Biochemist: The site on the response regulator EvgA is mostly helical and polar, with acids, bases and amides mixed among a few leucines. How does an antibody Fv compete with water for such a surface?

The target sequence is MSVLLQGEGRCFIAKGIIYERNNYDDILLLSHDQQNYDSLSKQEISVMRYILDGKDNNDIAEKMFISNKTVSTYKSRLMEKLECKSLMDLYTFAQRNKIG

The starting Fv is VH: EVQLVESGAEVKKPGASVKVSCKASGYIFLSSRIHWVRQAPGQRLEWMGWISPYKNVEKYSQKFQDRVTITRDTSASTAYMELSSLRSEDTAIYYCARAARPVLGQRGGGGHVILDYWGQGTLVTVSS VL: QSALTQPASVSGSPGQSITISCTGTSSDIGGYDYVSWFQQHPGKAPKLMLYDVSKRPSGVSSRFSGSKSGNTASLTISGLQAEDEADYYCSSNEYTRRAVFGGGTKLTVL

Modelled complex:
């Protein structure tokens, strides 16, 4: 199925992914992402950023002065809150929301 | 106006399954999570799980995770809860409820569970 | 799954004020302001009366107010009326969007 682009204010043509939907779907997606991001604690945000930087659990535990078990807990919580089922989902979430 | 309309009452035998529907109207179905909550006679409200309709991601209570499946049909603006391997203690009223959208851009705001609109409830009776 | 503690029943006369307590832990009520209160009349679905401890949805009377101290949240109903006779449930959620409910309080008027 294809969707014609209409007007400049209704197009999300070059944000990385091919858009075959109207402006409404993109606004809804970003709104959901912002809601999920807003639910993260400071610790969960820190863990997420370290994961995105390629750190493993041992590295994160050392950087944050916490146990590997606590790192695993924060990872589980942030993945649930962001509605991410995999690490790939997390990278896609970060790329879409320009989290680096 | 927001409405959640559930399917009609069900009578089931032990070991069967039940699937309750929850049709949403008056808001953008994809925009809000739907929670399922049950209430056995004389008992407290008991959370079963939720679904994020846009992401098609669900989370279940540990108590129910082996027997509950929550799904949705976006074209029908409808969420479903299926409970399998029914027992007599599963006799209850099953509610769907919408989670309100929080104010965006505020840390901690997205973690609230605010169940602002509820379905009328579906009585499921499990008897032999 | 945790549970929140409420008194089984409370009673009051028309025009009085009553308070219903809801006690949790530092992991839910004590740690977060995610407290909601629901009114449920017999045979009806729960109705949201308060959220975020003390906020009222549109259309809910200002006679309903809420507060929190430590691990205990409170619902106060002033100017008690016959129609306030119902079951009242508190709820909160833990570190994620997993809801936890109190056992409910039956309010009897008169």
């Amino acid at each position: 199925m294809s969707v014609l682009l209409q007007g400049e204010g209704r197009c999300f043509i070059a944000k990385g992914i091919i858009y075959e939907r109207n402006n409404y779907d993109d606004i809804l997606l970003l709104s959901h992402d912002q809601q999920n991001y807003d639910s993260l604690s400071k610790q969960e945000i820190s863990v997420m950023r370290y994961i995105l930087d390629g750190k493993d659990n041992n590295d994160i535990a050392e950087k944050m002065f916490i146990s590997n078990k606590t790192v695993s807990t924060y990872k589980s919580r942030l993945m649930e809150k962001l509605e991410c089922k995999s690490l790939m989902d997390l990278y896609t979430f970060a790329q879409r929301n320009k989290i680096g | 106006e927001v409405q959640l309309v559930e399917s009609g009452a069900e009578v089931k035998k032990p070991g069967a399954s039940v699937k309750v529907s929850c049709k949403a109207s008056g808001y953008i179905f994809l925009s809000s999570r739907i929670h399922w909550v049950r209430q056995a006679p004389g008992q407290r409200l008991e959370w079963m799980g939720w679904i994020s309709p846009y992401k098609n991601v669900e989370k279940y209570s540990q108590k129910f995770q082996d027997r509950v499946t929550i799904t949705r049909d976006t074209s029908a603006s409808t969420a479903y809860m299926e409970l399998s391997s029914l027992r007599s203690e599963d006799t209850a009223i099953y509610y769907c409820a919408r989670a309100a959208r929080p104010v965006l851009g505020q840390r901690g705001g997205g973690g609230h569970v605010i169940l602002d609109y509820w379905g009328q409830g579906t009585l499921v009776t499990v008897s032999s | 799954q945790s549970a929140l503690t409420q008194p089984a029943s409370v009673s009051g006369s028309p025009g009085q004020s009553i308070t219903i307590s809801c006690t949790g832990t530092s992991s839910d009520i004590g740690g977060y302001d995610y407290v909601s209160w629901f009114q449920q009349h017999p045979g009806k679905a729960p109705k949201l009366m308060l959220y975020d401890v003390s906020k009222r949805p549109s259309g809910v009377s200002s006679r309903f107010s809420g507060s929190k101290s430590g691990n205990t949240a409170s619902l106060t109903i002033s100017g008690l009326q016959a129609e306030d006779e119902a079951d009242y449930y508190c709820s909160s959620n833990e570190y994620t969007r997993r809801a936890v409910f109190g056992g409910g309080t039956k309010l009897t008027v008169l």

Structural biologist: It has to repay the cost of displacing that water with well-placed polar bonds and close packing. All structures and outcomes here are computed, with no experiment to confirm them. Antibody residues carry HC or LC for the heavy or light chain, numbered sequentially along each; other residues are the target's.

Biochemist: The first candidate combines HC K55Y in CDR-H2 with HC G111P in CDR-H3. The lysine forms a salt bridge with D33 and lies against E83, close to R96; the glycine grazes S39. What happens?

Structural biologist: Predicted affinity rises sharply, and this becomes the parent sequence, the best so far. HC Y55 hydrogen-bonds to D33 and R96 and rests against L29, H32 and E83, while HC P111 meets K81. A neutral hydroxyl plausibly serves both acid and base without lysine's repulsion from R96, and proline may stiffen the loop. The pair shares the credit.

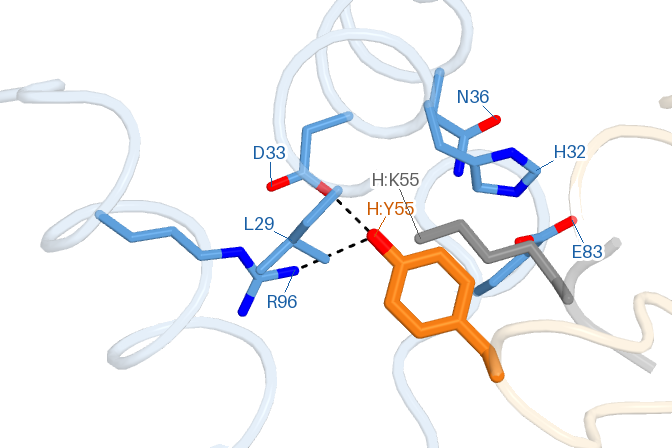
HC K55Y near L29, H32, D33, E83 and R96, with the old side chain gray, the new one orange and target residues blue. Throughout, dashed lines are the polar contacts of just the one model drawn; the description keeps to bonds found in a majority of the models.

Biochemist: What about HC P111G with HC V113A, also in CDR-H3? The proline touches K81, and the valine has no lasting target contact.

Structural biologist: The pair is predicted to weaken binding. Neither new residue holds the target, the Fv moves, and HC R101 loses a hydrogen bond to H32. Added loop flexibility could be responsible.

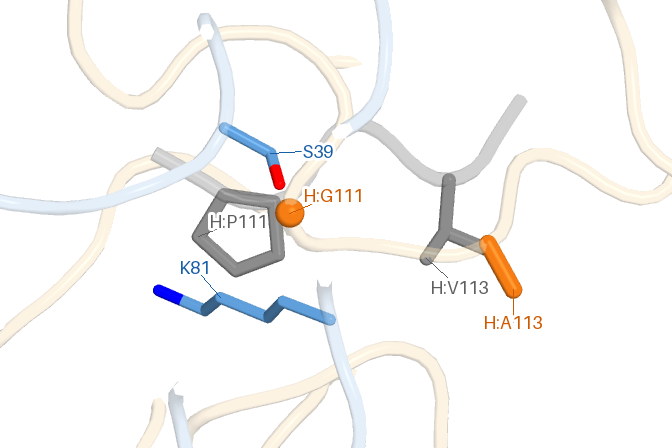
HC P111G and HC V113A with target S39 and K81.

Biochemist: Take HC R33H in CDR-H1 and HC R101T in CDR-H3. HC R33 bonds to Q35 and N36 and pairs with E83; HC R101 bonds to S31 and H32.

Structural biologist: Predicted affinity falls. The histidine keeps only a hydrogen bond to E83, the threonine loses touch, and CDR-H3 gives up backbone bonds to D38 as the Fv shifts. The shorter side chains probably lack arginine's reach.

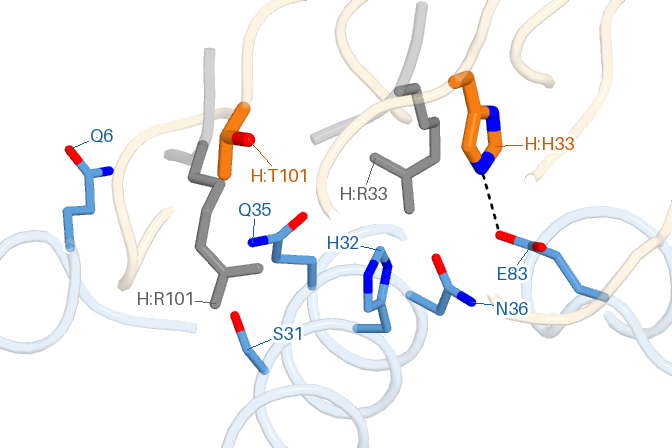
HC R33H and HC R101T with target S31, H32, Q35, N36 and E83.

Biochemist: And HC E58M in CDR-H2 with HC V113A? Neither original residue steadily contacts the target.

Structural biologist: Together they are predicted to strengthen binding, and both enter the parent sequence. The replacements make no steady contact either, but the Fv resettles: HC I28 gains D25 and L29, and HC R33 trades its N36 bond for the E80 backbone, while HC Y54 leaves L28 and HC Y55 leaves H32. The effect seems indirect, and the contacts don't say which mutation matters.

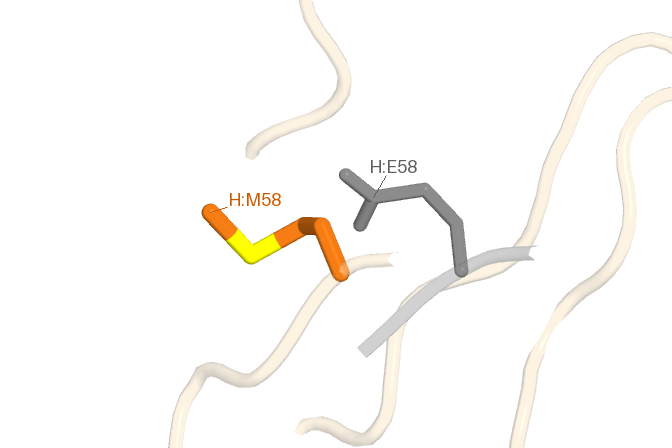
HC E58M, with no target residue close enough to draw.

Biochemist: Suppose HC Y55F comes with LC E94P in CDR-L3. The tyrosine bonds to D33 and R96 and touches K15 and E83; the glutamate just brushes R77 and K81.

Structural biologist: Predicted affinity drops steeply, and no reliable binding arrangement emerges. Phenylalanine lacks the bonding hydroxyl, but proline could also distort CDR-L3, so either might be responsible.

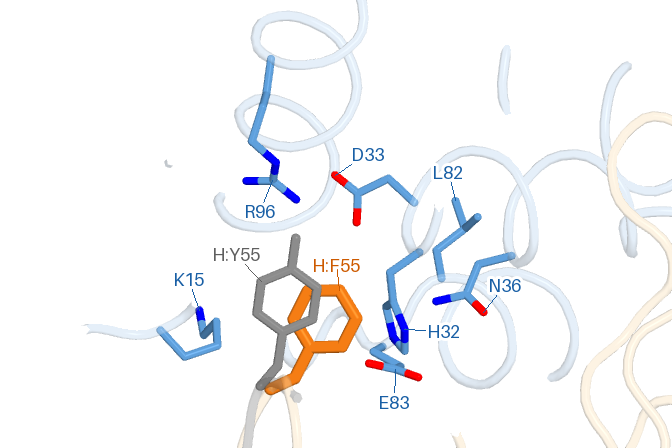
HC Y55F overlaid on the parent's pose, near target D33, E83 and R96.

Biochemist: How does HC P111G fare alone? In the current parent sequence, that proline has no persistent target contact.

Structural biologist: It is predicted to weaken binding greatly, leaving the Fv's placement uncertain. This isolates the proline's value, which I infer comes from restricting the shape of CDR-H3.

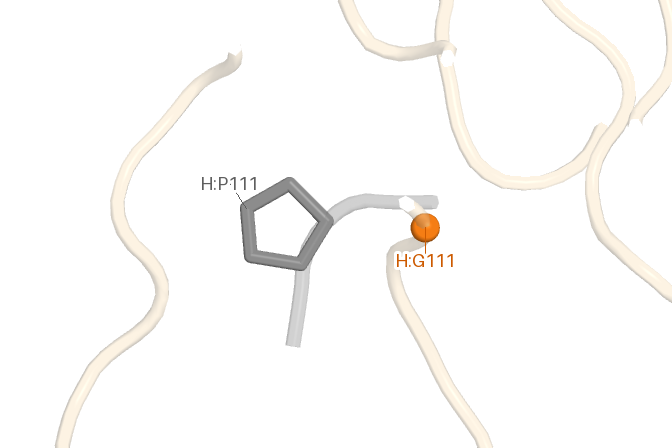
HC P111G overlaid on the parent's pose, with no target residue near enough to show.

Biochemist: Consider HC V57N in CDR-H2 and LC T96Y in CDR-L3. The valine sits against E83 and K85; the threonine skims E80 and K81.

Structural biologist: Predicted affinity falls a long way, with no dependable structure for the complex. Asparagine may suit the hydrocarbon stems of those charged residues poorly, or tyrosine may be too bulky.

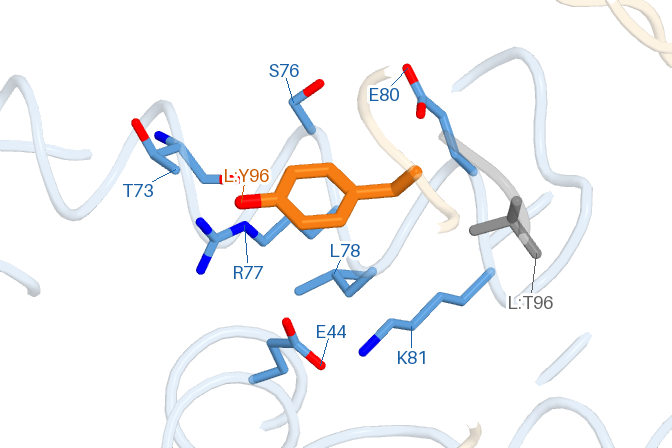
LC T96Y overlaid on the parent's pose, near target S76, R77, E80 and K81.

Biochemist: What of HC R33Y with LC T96W? The arginine forms a salt bridge with E83 and bonds to the E80 backbone; the threonine lightly touches E80 and K81.

Structural biologist: This candidate is predicted to weaken binding severely, and its docking is unresolved. Lost charge pairing and added bulk are both plausible causes.

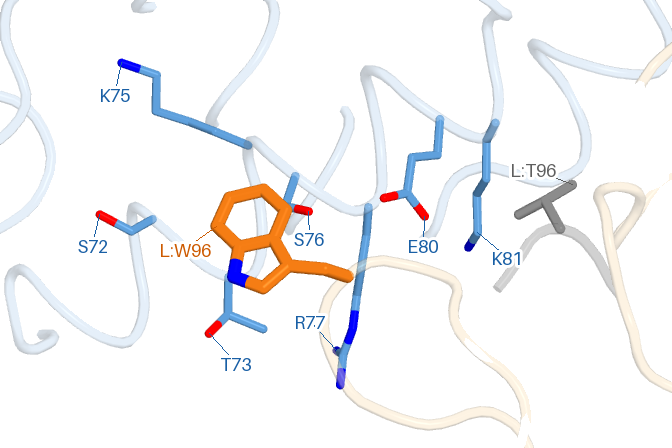
LC T96W overlaid on the parent's pose, near target S76, R77, E80 and K81.

Biochemist: And LC T96Y by itself, replacing that same light touch on E80 and K81?

Structural biologist: Predicted affinity again falls sharply. The tyrosine lies against S76, and HC Y54 loses contact with K15. This mutation is thus harmful without HC V57N. A large ring seems to fit poorly here, consistent with the tryptophan candidate.

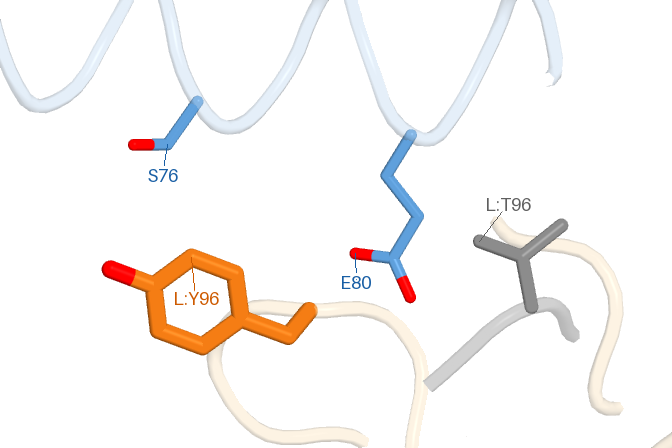
LC T96Y near target S76 and E80, with the parent overlaid on the new pose.

Biochemist: What does HC S32H do in CDR-H1, where the serine has no stable target contact?

Structural biologist: Predicted affinity rises, and the parent sequence takes the histidine. It only grazes L28, but HC R101 now rests against target H32 and LC Y95 against R77, while HC Y54 leaves K15. It may help by supporting neighboring loops.

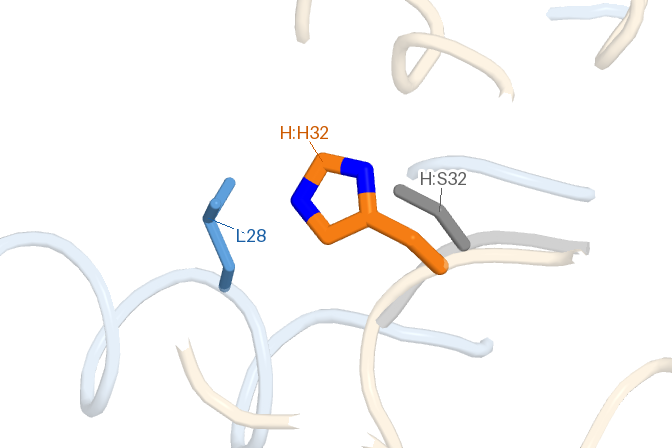
HC S32H beside target L28.

Biochemist: Then there is HC G108T in CDR-H3 with LC Y95F in CDR-L3. The glycine bonds backbone to backbone with D38 and L40, and the tyrosine contacts R77.

Structural biologist: The combination is predicted to weaken binding substantially. Phenylalanine retains R77, but threonine merely brushes D38 and S39, without the backbone bonds. I suspect that close approach needs glycine, though the missing tyrosine hydroxyl could contribute.

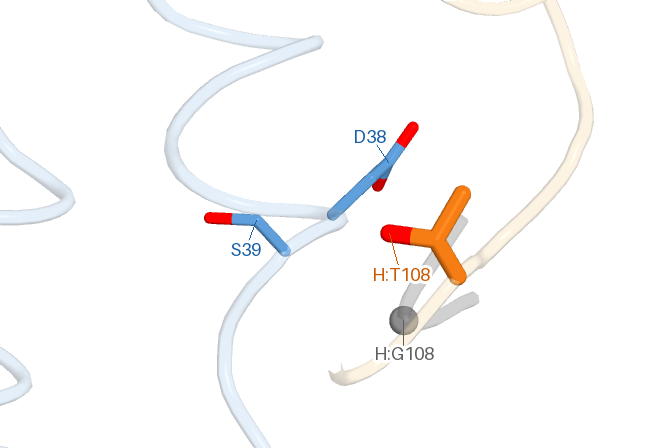
HC G108T near target D38 and S39, with the parent overlaid on the new pose.

Biochemist: How about HC Y55A and HC P102I? The tyrosine links D33 and R96 and touches E83; the CDR-H3 proline lies against Q35 and S39, its backbone bonding to Q35.

Structural biologist: Predicted affinity plunges, and the Fv docks differently. Alanine scarcely reaches target H32, and isoleucine meets Q34. Losing the tyrosine's bonds and the proline's constraint could each matter.

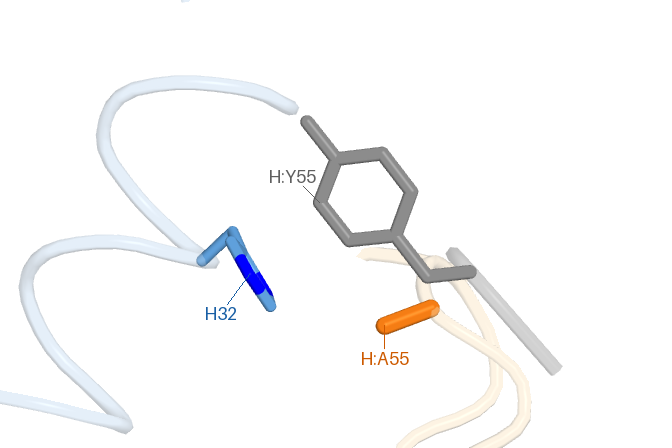
HC Y55A near target H32, with the parent overlaid on the new pose.

Biochemist: Another candidate pairs HC Y55W with HC G109N. The tyrosine has those same partners, and the CDR-H3 glycine skims D38 and S39.

Structural biologist: It is predicted to weaken binding markedly. The Fv shifts, tryptophan lies against target H32 without bonding to D33 or R96, and asparagine finds no steady partner. Ring size apparently cannot substitute for the hydroxyl, although every replacement of HC Y55 comes with a second mutation.

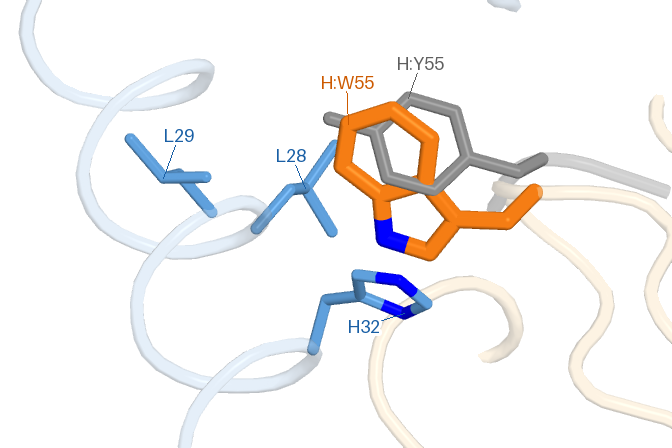
HC Y55W near target L28, L29 and H32, with the parent overlaid on the new pose.

Biochemist: What follows from HC H32Y and HC S52T? The histidine grazes L28, while the CDR-H2 serine nestles against E83 and hydrogen-bonds to it.

Structural biologist: A large fall in predicted affinity. The Fv adopts another orientation, where neither new residue holds the target. Extra bulk at either position might disturb the fit.

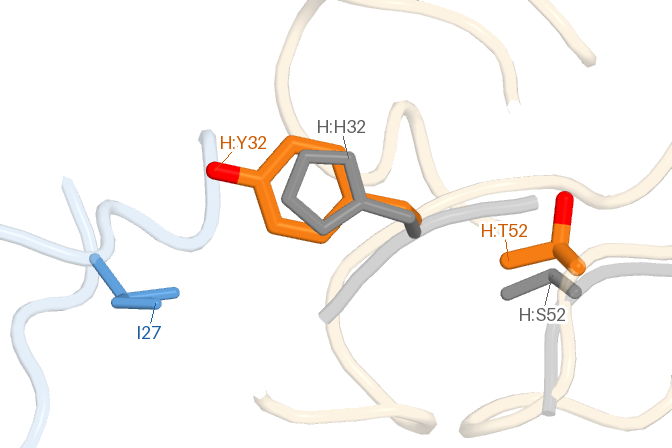
HC S52T and HC H32Y with target I27, the parent overlaid on the new pose.

Biochemist: And HC G26V in CDR-H1 with HC S52N? The glycine brushes D25, and the serine has its bond to E83.

Structural biologist: These are predicted to weaken binding considerably. Asparagine keeps the E83 bond, valine makes no lasting contact, and the Fv slides: HC I28 trades D25 for Y24, and HC R33 trades the E80 backbone for N36. Either mutation could strain its loop; the contacts don't explain so large a loss.

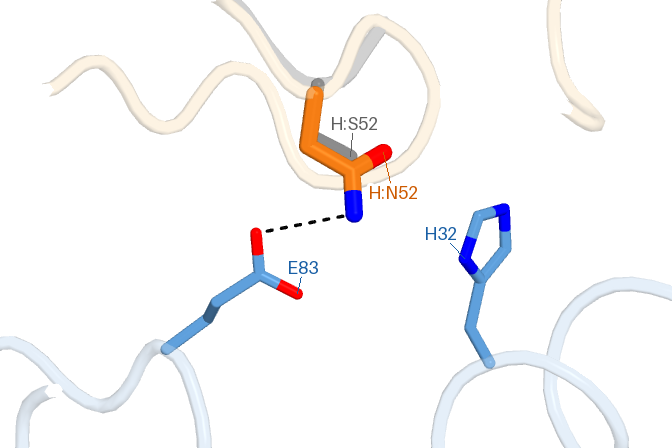
HC S52N near target H32 and E83, with the parent overlaid on the new pose.

Biochemist: Which design is best overall?

Structural biologist: The one carrying HC S32H, K55Y, E58M, G111P and V113A, with an unchanged light chain. Its predicted affinity is far above the starting Fv's, and its interface is confidently modelled.

Its sequence is VH: EVQLVESGAEVKKPGASVKVSCKASGYIFLSHRIHWVRQAPGQRLEWMGWISPYYNVMKYSQKFQDRVTITRDTSASTAYMELSSLRSEDTAIYYCARAARPVLGQRGGGPHAILDYWGQGTLVTVSS VL: QSALTQPASVSGSPGQSITISCTGTSSDIGGYDYVSWFQQHPGKAPKLMLYDVSKRPSGVSSRFSGSKSGNTASLTISGLQAEDEADYYCSSNEYTRRAVFGGGTKLTVL

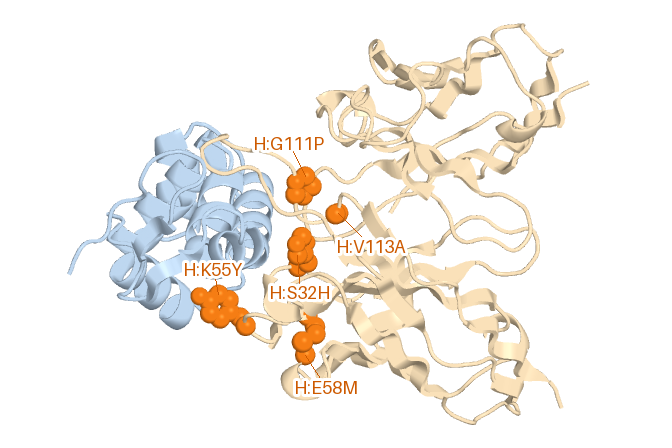
The final complex, with the target pale blue, the Fv pale orange and side chains that differ from the start as orange spheres.

Biochemist: So what does this target want from a binder?

Structural biologist: The predictions favor tyrosine at HC 55 to link D33 and R96, with arginine at HC 33 and a small hydroxyl at HC 52 addressing E83. HC I28, L30 and Y54 cover the stretch from D25 to H32, and HC V57 lies against E83 and K85. Long, basic side chains meet polar patches: HC R101 at H32, Q35 and N36, HC R107 at D38, and HC K59 and LC R97 at E80.

They also favor glycine at HC 108 for backbone pairing, proline at HC 102 against Q35, and two residues with little direct contact, HC P111 and HC H32. The clearest things to avoid are glycine at HC 111 and a large ring at LC 96. On evidence from paired mutations only, they also disfavor shortening the arginines at HC 33 and 101, replacing HC Y55, or enlarging HC S52 and the CDR-H3 glycines at HC 108 and 109.